# Nanobody mutations against a Formosa SH3b domain-containing protein

The target was an SH3b domain-containing protein from Formosa, possibly just one domain of it.

Target sequence: MNKLVLLFLLMSCLIYGQDIDYNNTYSDFDNGKTYYVFGDNVAFRSEADKNSKALDALKIGSEIEIIEKSEQTLIYNGVESHYYKARYNGQIGYILGGLISLGKKEMGPSKYFYTYGKKDDTYYIIIRHVNEQLDIHEAITDLRTNDFAVEVYDNKGIEGIQNIIFVNYLAEACAVEGGGVYFFQVNSEMKKVFTISQVSDAGVYWFFEELIFPVDENGVKDKIVYKKESGSYQDEATHWVETNTVSRELEWKDGTIVPKLETEF

Starting nanobody, numbered sequentially along the chain: QVQLQESGGGLVQSGGSLRLSCAASRNTPPFVIMGWYRQAPGNQRELVASIFLSGRTYYVDSVKGRFTISRDIAENTVYLQMNSLNPEDTAVYYCKGTLINQFDIDRYWGKGTQVTVSS

Modelled complex:
């Protein structure tokens, strides 16, 4: 009766052994904590002012220690971003908050940094992949709420890709339609491959799309299994449940999914 | 076809209240999610509040404590009680309803109702 709800909760809570980074659009960077620069060739300034002297130019992934948030702001990527007083290689200076990464993921030789922006009233995430040669490639997708997670996996048995990135909307913690966006890293680029929907209203309805990779439980060698399941509770007294499941086997072939799913990509 | 019709918008002074309603056309199954969105000129449409069939709710921070979403499942209608309105709440408010069938999620939008809050 509750296995699908439990499985959904377990998947969101138990992506164990993979780097999961829980993020939001409303928290400040913590004083005394180390962060990484998201921008490239970022001016490390003498004052909290875009016109002040640049003491250094920081590369993406440079380590900084946050000292404190300043009152001075600048609109950056549609967000009112504060300057932060920070320490870099023993030097004190200022960096715009929107140029500081929310987190860092590493998988093999790949590093990933991310921040958010706002266009109109919609937040979006910006993810940058940095390879061993320090080449930067970027992926962007919309967010559904002010909370989200970045999940990075190896290729999970799919030939022709390096890593898998999933932007999780974290909507199961809210009464908002959940799911997320899958990107496949192909060499240095991140290709948007699937947008999946996941809705869970315990005791009433659920609808979820999921991908099962070769190395996953119930995985099929050389295939991505697309699964779509829905259900509803039909009788409150007995908790009788009506379910429907559709499965399709897909391949990653020549840089695309074959066969093409009927619903959008 | 499924249609959603908003009502209850209008002009109100700052500090005032309005109650929006959104009714689904006849023979529409109960939506599993209903929500209110708003769009001010030059902005994208943003979520304001949503409610699951179970009654669980979500509010964006800018409206928490001021707005209350509710629904009447039998009438397949959703409401938004808006209290302590301020000029920043001025927007076209849209109703959204989500149906889940055996194979798909279907999403329906109302045509919108204008809310204007004068200072």
């Amino acid at each position: 009766m509750n296995k699908l709800v439990l499985l959904f909760l377990l998947m969101s809570c138990l992506i164990y052994g993979q780097d999961i980074d829980y993020n939001n659009t409303y928290s400040d960077f913590d004083n005394g904590k180390t962060y990484y620069v998201f921008g490239d060739n970022v001016a490390f300034r003498s004052e909290a002012d875009k016109n002040s002297k640049a003491l250094d130019a920081l590369k993406i992934g440079s380590e900084i220690e946050i000292i404190e948030k300043s009152e001075q702001t600048l609109i950056y990527n549609g967000v009112e971003s504060h300057y932060y007083k920070a320490r870099y290689n023993g030097q004190i200076g200022y960096i715009l908050g929107g140029l500081i990464s929310l987190g860092k993921k590493e998988m093999g030789p790949s590093k990933y940094f991310y921040t958010y922006g706002k266009k109109d009233d919609t937040y979006y995430i910006i993810i940058r992949h940095v390879n061993e040669q320090l080449d930067i490639h970027e992926a962007i997708t919309d967010l559904r709420t002010n909370d989200f997670a970045v999940e990075v996996y190896d290729n999970k048995g799919i030939e022709g890709i390096q890593n898998i990135i999933f932007v999780n909307y974290l909507a199961e913690a809210c009464a908002v339609e959940g799911g997320g966006v899958y990107f496949f890293q192909v060499n240095s680029e991140m290709k948007k491959v699937f947008t999946i929907s996941q809705v869970s209203d315990a005791g009433v309805y659920w609808f979820f799309e999921e991908l099962i990779f070769p190395v996953d439980e119930n995985g099929v060698k050389d295939k991505i299994v697309y699964k779509k399941e829905s259900g509803s509770y039909q009788d409150e007294a007995t908790h009788w449940v009506e379910t429907n499941t559709v499965s399709r086997e897909l391949e990653w072939k020549d840089g695309t999914i074959v066969p093409k799913l009927e619903t959008e990509f | 076809q499924v249609q959603l019709q908003e009502s209850g918008g209008g002009l109100v002074q700052s500090g005032g209240s309005l109650r929006l309603s959104c009714a689904a056309s006849r023979n529409t199954p109960p939506f599993v999610i209903m929500g209110w969105y708003r769009q001010a000129p030059g902005n994208q449409r943003e979520l304001v509040a949503s409610i699951f069939l179970s009654g669980r709710t979500y509010y964006v921070d800018s409206v928490k404590g001021r707005f209350t979403i509710s629904r009447d499942i039998a009438e397949n209608t959703v409401y938004l009680q808006m209290n302590s309105l301020n000029p920043e709440d001025t927007a076209v408010y849209y109703c959204k309803g989500t149906l889940i069938n055996q194979f798909d999620i279907d999403r329906y939008w109302g045509k919108g109702t204008q809310v204007t809050v004068s200072s």

All structures and binding outcomes here were computed, and nothing was measured.

## CDR2 and CDR3 contacts

The first step put valine in place of both Ser54 and Thr57, and the nanobody was predicted to bind less tightly. Ser54 had hydrogen-bonded to the target's Asp201 through both backbone and side chain, while Thr57 only grazed target Ala175. The variant had no reliable pose. Losing the serine hydroxyl was a plausible cause, though the mutations were not separated. The starting design remained the parent.

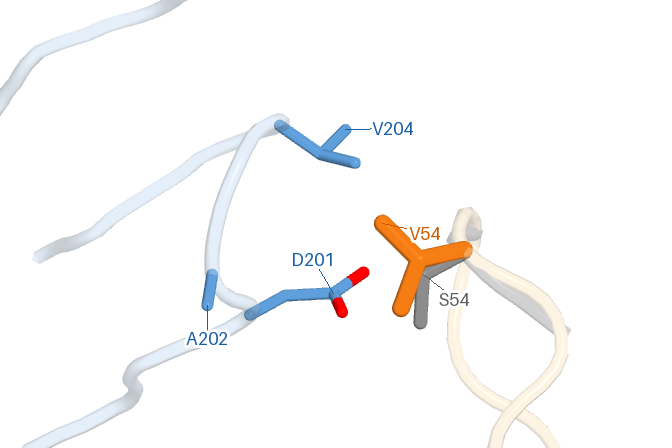
Valine in place of Ser54, overlaid on the parent's pose near target Asp201, with the old side chain gray, the new one orange and target residues blue. Only one of the repeated predictions is pictured each time, with dashes for its possible hydrogen bonds; a bond that most other predictions lack is treated as absent in the text.

Isoleucine in place of Thr98 improved predicted binding and became the new parent. The threonine in CDR3 had made no consistent contact, whereas isoleucine packed against target Glu177, probably using its extra bulk to reach the carbon stem of that side chain. Elsewhere, the binder's Phe52 gained contact with target Ser200, and its Tyr58 lost contact with target Cys174.

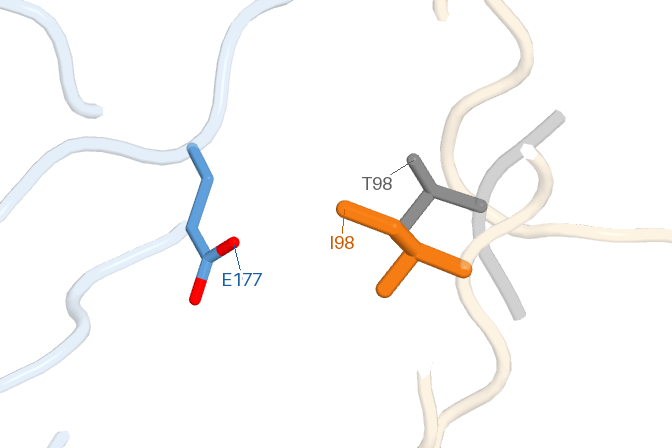
Isoleucine in place of Thr98, beside target Glu177.

When alanine in place of Arg56 and threonine in place of Asp104 were introduced together, predicted binding weakened sharply, and the pair was dropped. In the parent, Arg56 only brushed target Ala173 and Ala175, but Asp104 formed a salt bridge with target Lys228. No dependable pose emerged. The lost charge pairing was the likelier explanation, although neither mutation was tried alone.

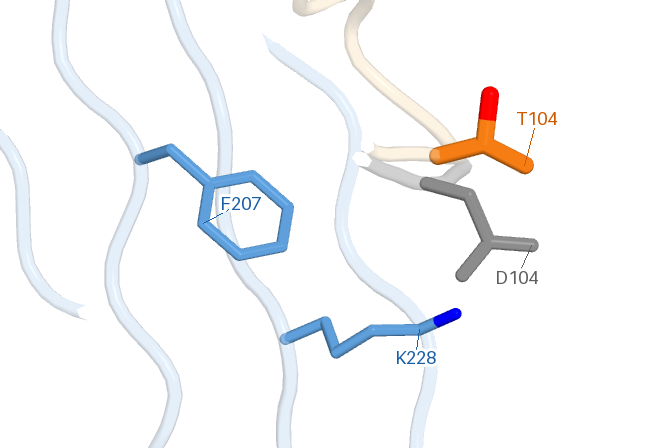
Threonine in place of Asp104, overlaid on the parent's pose near target Phe207 and Lys228.

With asparagine in place of Phe103, the modelled binding was better, and the mutation was kept. Both residues made a backbone hydrogen bond to target Lys228 and rested against target Val246. The aromatic ring was evidently dispensable, but the unchanged contacts did not explain the gain.

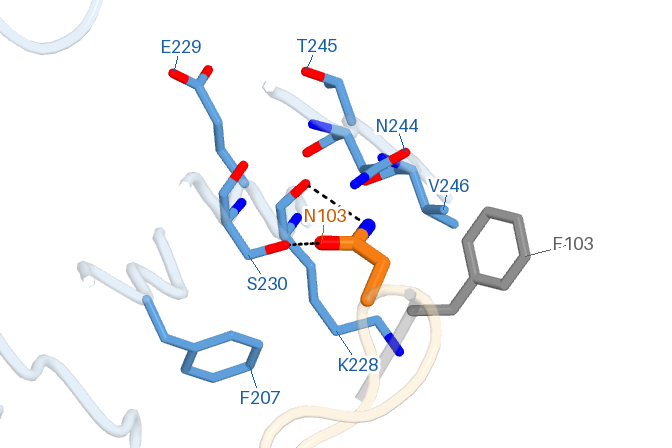
Asparagine in place of Phe103, with target Lys228, Val246 and their neighbors.

## Around target Ala175

Following a step that put leucine in place of Gly55 and isoleucine in place of Arg56, the nanobody was expected to bind more tightly. Both were carried forward. Position 55 had no stable contact before or after, and Ile56 only skimmed target Ala175. The binder's Ile33, however, gained packing against target Val176, so the benefit may have been indirect. Neither mutation could be credited individually.

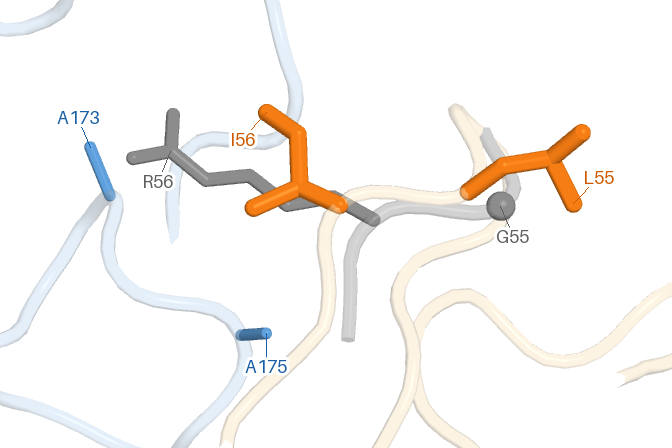
Leucine in place of Gly55 and isoleucine in place of Arg56, near target Ala173 and Ala175.

Tyrosine in place of Ser50 greatly reduced predicted binding, so the serine stayed. Its hydroxyl had hydrogen-bonded to the backbone of target Ala175, and the variant could not be placed with confidence. Tyrosine carries its hydroxyl at the far end of a ring, which probably left it too long and bulky for such a close approach.

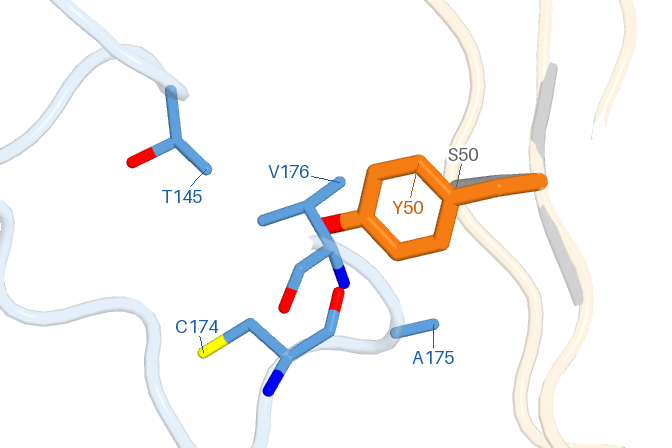
Tyrosine in place of Ser50, overlaid on the parent's pose near target Cys174, Ala175 and Val176.

## The face spanning target Val176, Glu177 and Asp201

When leucine in place of Ile105 was introduced, computed binding improved, giving a new parent. Isoleucine had packed against target Phe207, and leucine kept that contact while also reaching target Glu177. The two residues are equally large and similarly hydrophobic, so moving the branch outward by one carbon seemed to give a better fit.

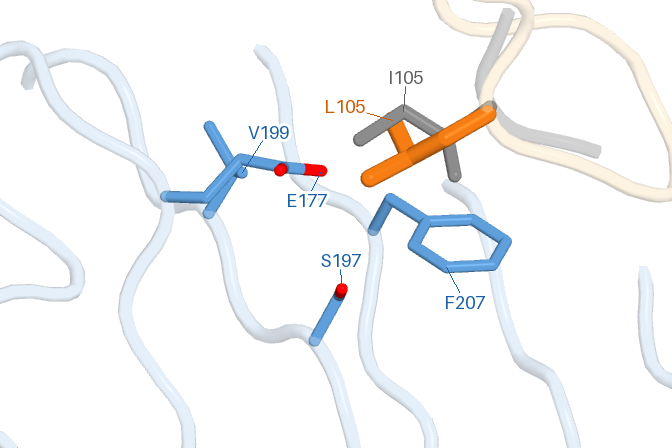
Leucine in place of Ile105, with target Glu177, Ser197, Val199 and Phe207.

With phenylalanine in place of Ile33 and tryptophan in place of Tyr58, the nanobody was predicted to bind far worse, and neither was kept. Ile33 in CDR1 had sat against target Ala175, Val176 and Val199, and Tyr58 against target Thr145 and Val176. The variant lacked a trustworthy pose. Enlarging both side chains may have crowded their shared patch, though either could have been responsible.

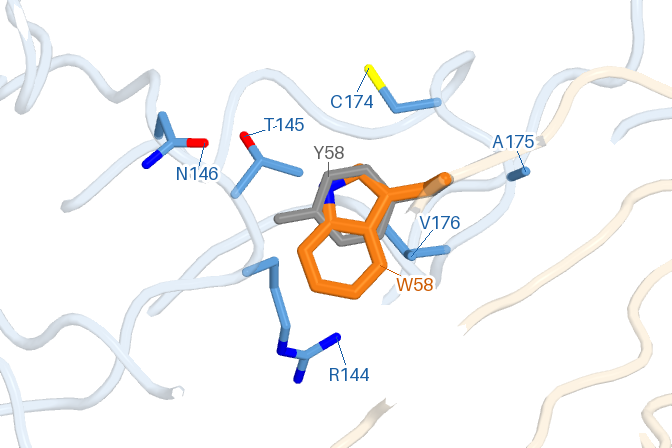
Tryptophan in place of Tyr58, overlaid on the parent's pose near target Thr145 and Val176.

Following the introduction of arginine in place of Phe52, modelled binding was much weaker, and the parent was retained. The ring had covered target Ala173, Ala175, Val199, Ser200 and Asp201. Arginine still touched Ala175, formed a salt bridge with Asp201 and hydrogen-bonded to the Ser200 backbone, but it lost Ala173 and Val199. The new polar bonds apparently could not repay the lost nonpolar packing and the cost of stripping water from a charge.

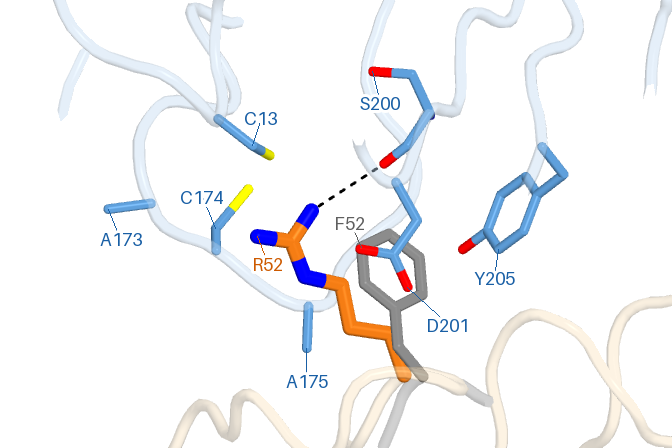
Arginine in place of Phe52, with target Ala173, Ala175, Ser200 and Asp201.

Lysine in place of Ile98 cut predicted binding severely and was discarded. Isoleucine had packed against target Glu177, and the variant gave no credible pose. Although lysine can pair with glutamate, this spot seemed to suit nonpolar contact, perhaps because the binder's Arg107 already supplied Glu177 with a salt bridge.

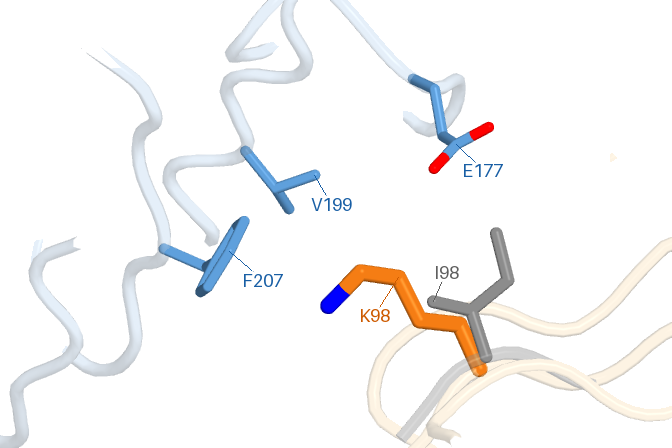
Lysine in place of Ile98, overlaid on the parent's pose near target Glu177, Val199 and Phe207.

When asparagine in place of Ser54 was combined with phenylalanine in place of Ile98, expected binding fell steeply, and the parent stood. These positions had supplied hydrogen bonds to target Asp201 and packing against target Glu177, respectively. Both replacements were larger and might have fitted poorly, but with no reliable pose or separate variants, the cause stayed uncertain.

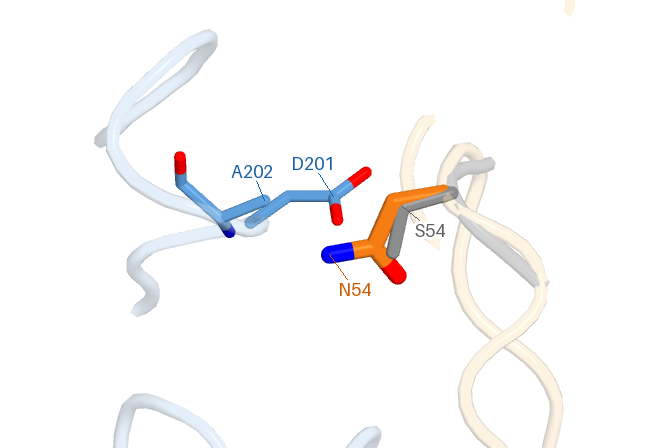
Asparagine in place of Ser54, overlaid on the parent's pose near target Asp201 and Ala202.

## Target Phe207 and the Asp201 region

With lysine in place of Leu105, the predicted binding was far poorer, so leucine remained. It had lain against target Glu177 and Phe207, whereas the variant's placement was unresolved. As at position 98, a nearby acid did not make a positive charge welcome, probably because the site relied on hydrophobic packing.

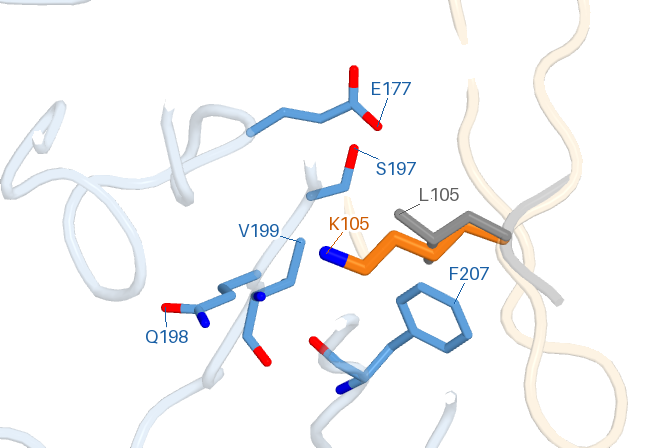
Lysine in place of Leu105, overlaid on the parent's pose near target Glu177 and Phe207.

Following a mutation to glycine in place of Phe52, the nanobody was predicted to bind much less tightly, and the change was rejected. The ring's broad packing shrank to glancing contact with target Ala175 and Asp201. The binder's Leu105 picked up target Val199, evidently without compensating. Together with the arginine result, this suggested that position 52 needed a large nonpolar surface.

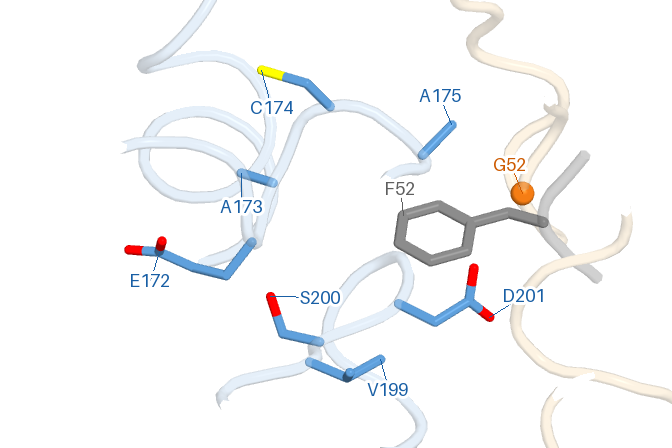
Glycine in place of Phe52, with target Ala173, Ala175, Val199, Ser200 and Asp201.

Aspartate in place of Ser54 reduced predicted binding and was not adopted. The backbone hydrogen bond to target Asp201 survived, but the side-chain bond gave way to a close approach between negative charges. Both repulsion and the loss of a hydrogen-bond donor probably contributed.

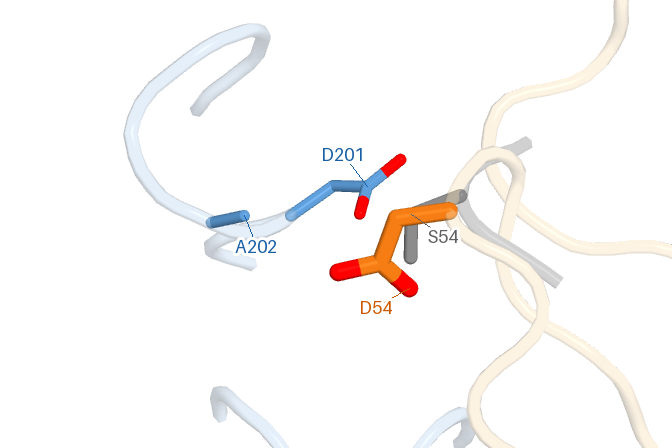
Aspartate in place of Ser54, beside target Asp201 and Ala202.

## The whole interface

The best design carried Leu55, Ile56, Ile98, Asn103 and Leu105. It had a confidently modelled interface and was predicted to bind far better than the starting nanobody.

Final sequence: QVQLQESGGGLVQSGGSLRLSCAASRNTPPFVIMGWYRQAPGNQRELVASIFLSLITYYVDSVKGRFTISRDIAENTVYLQMNSLNPEDTAVYYCKGILINQNDLDRYWGKGTQVTVSS

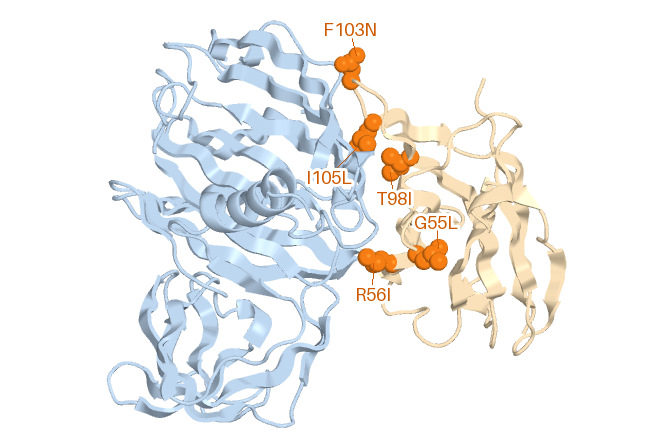
The final complex, with the target pale blue, the binder pale orange and side chains that differ from the start as orange spheres.

The predictions favored a nonpolar center: Phe52 spread over target Ala173, Ala175 and Val199, Ile98 against target Glu177, and Leu105 between target Glu177 and Phe207. Ile33 and Tyr58 also packed on the target, and fared badly when enlarged together.

Around that center, the models favored small hydroxyl side chains, with Ser50 bonding to the target's Ala175 backbone and Ser54 to its Asp201. The binder's Arg107 paired with target Glu177, although it was never varied, and Asp104 looked worth keeping on the evidence of a double mutation. Position 103 held target Lys228 through its backbone and needed no ring.

The predictions argued against bulk at position 50, an acid at 54, removing the ring at 52, and placing positive charges at 52, 98 or 105 simply because a target acid lay nearby.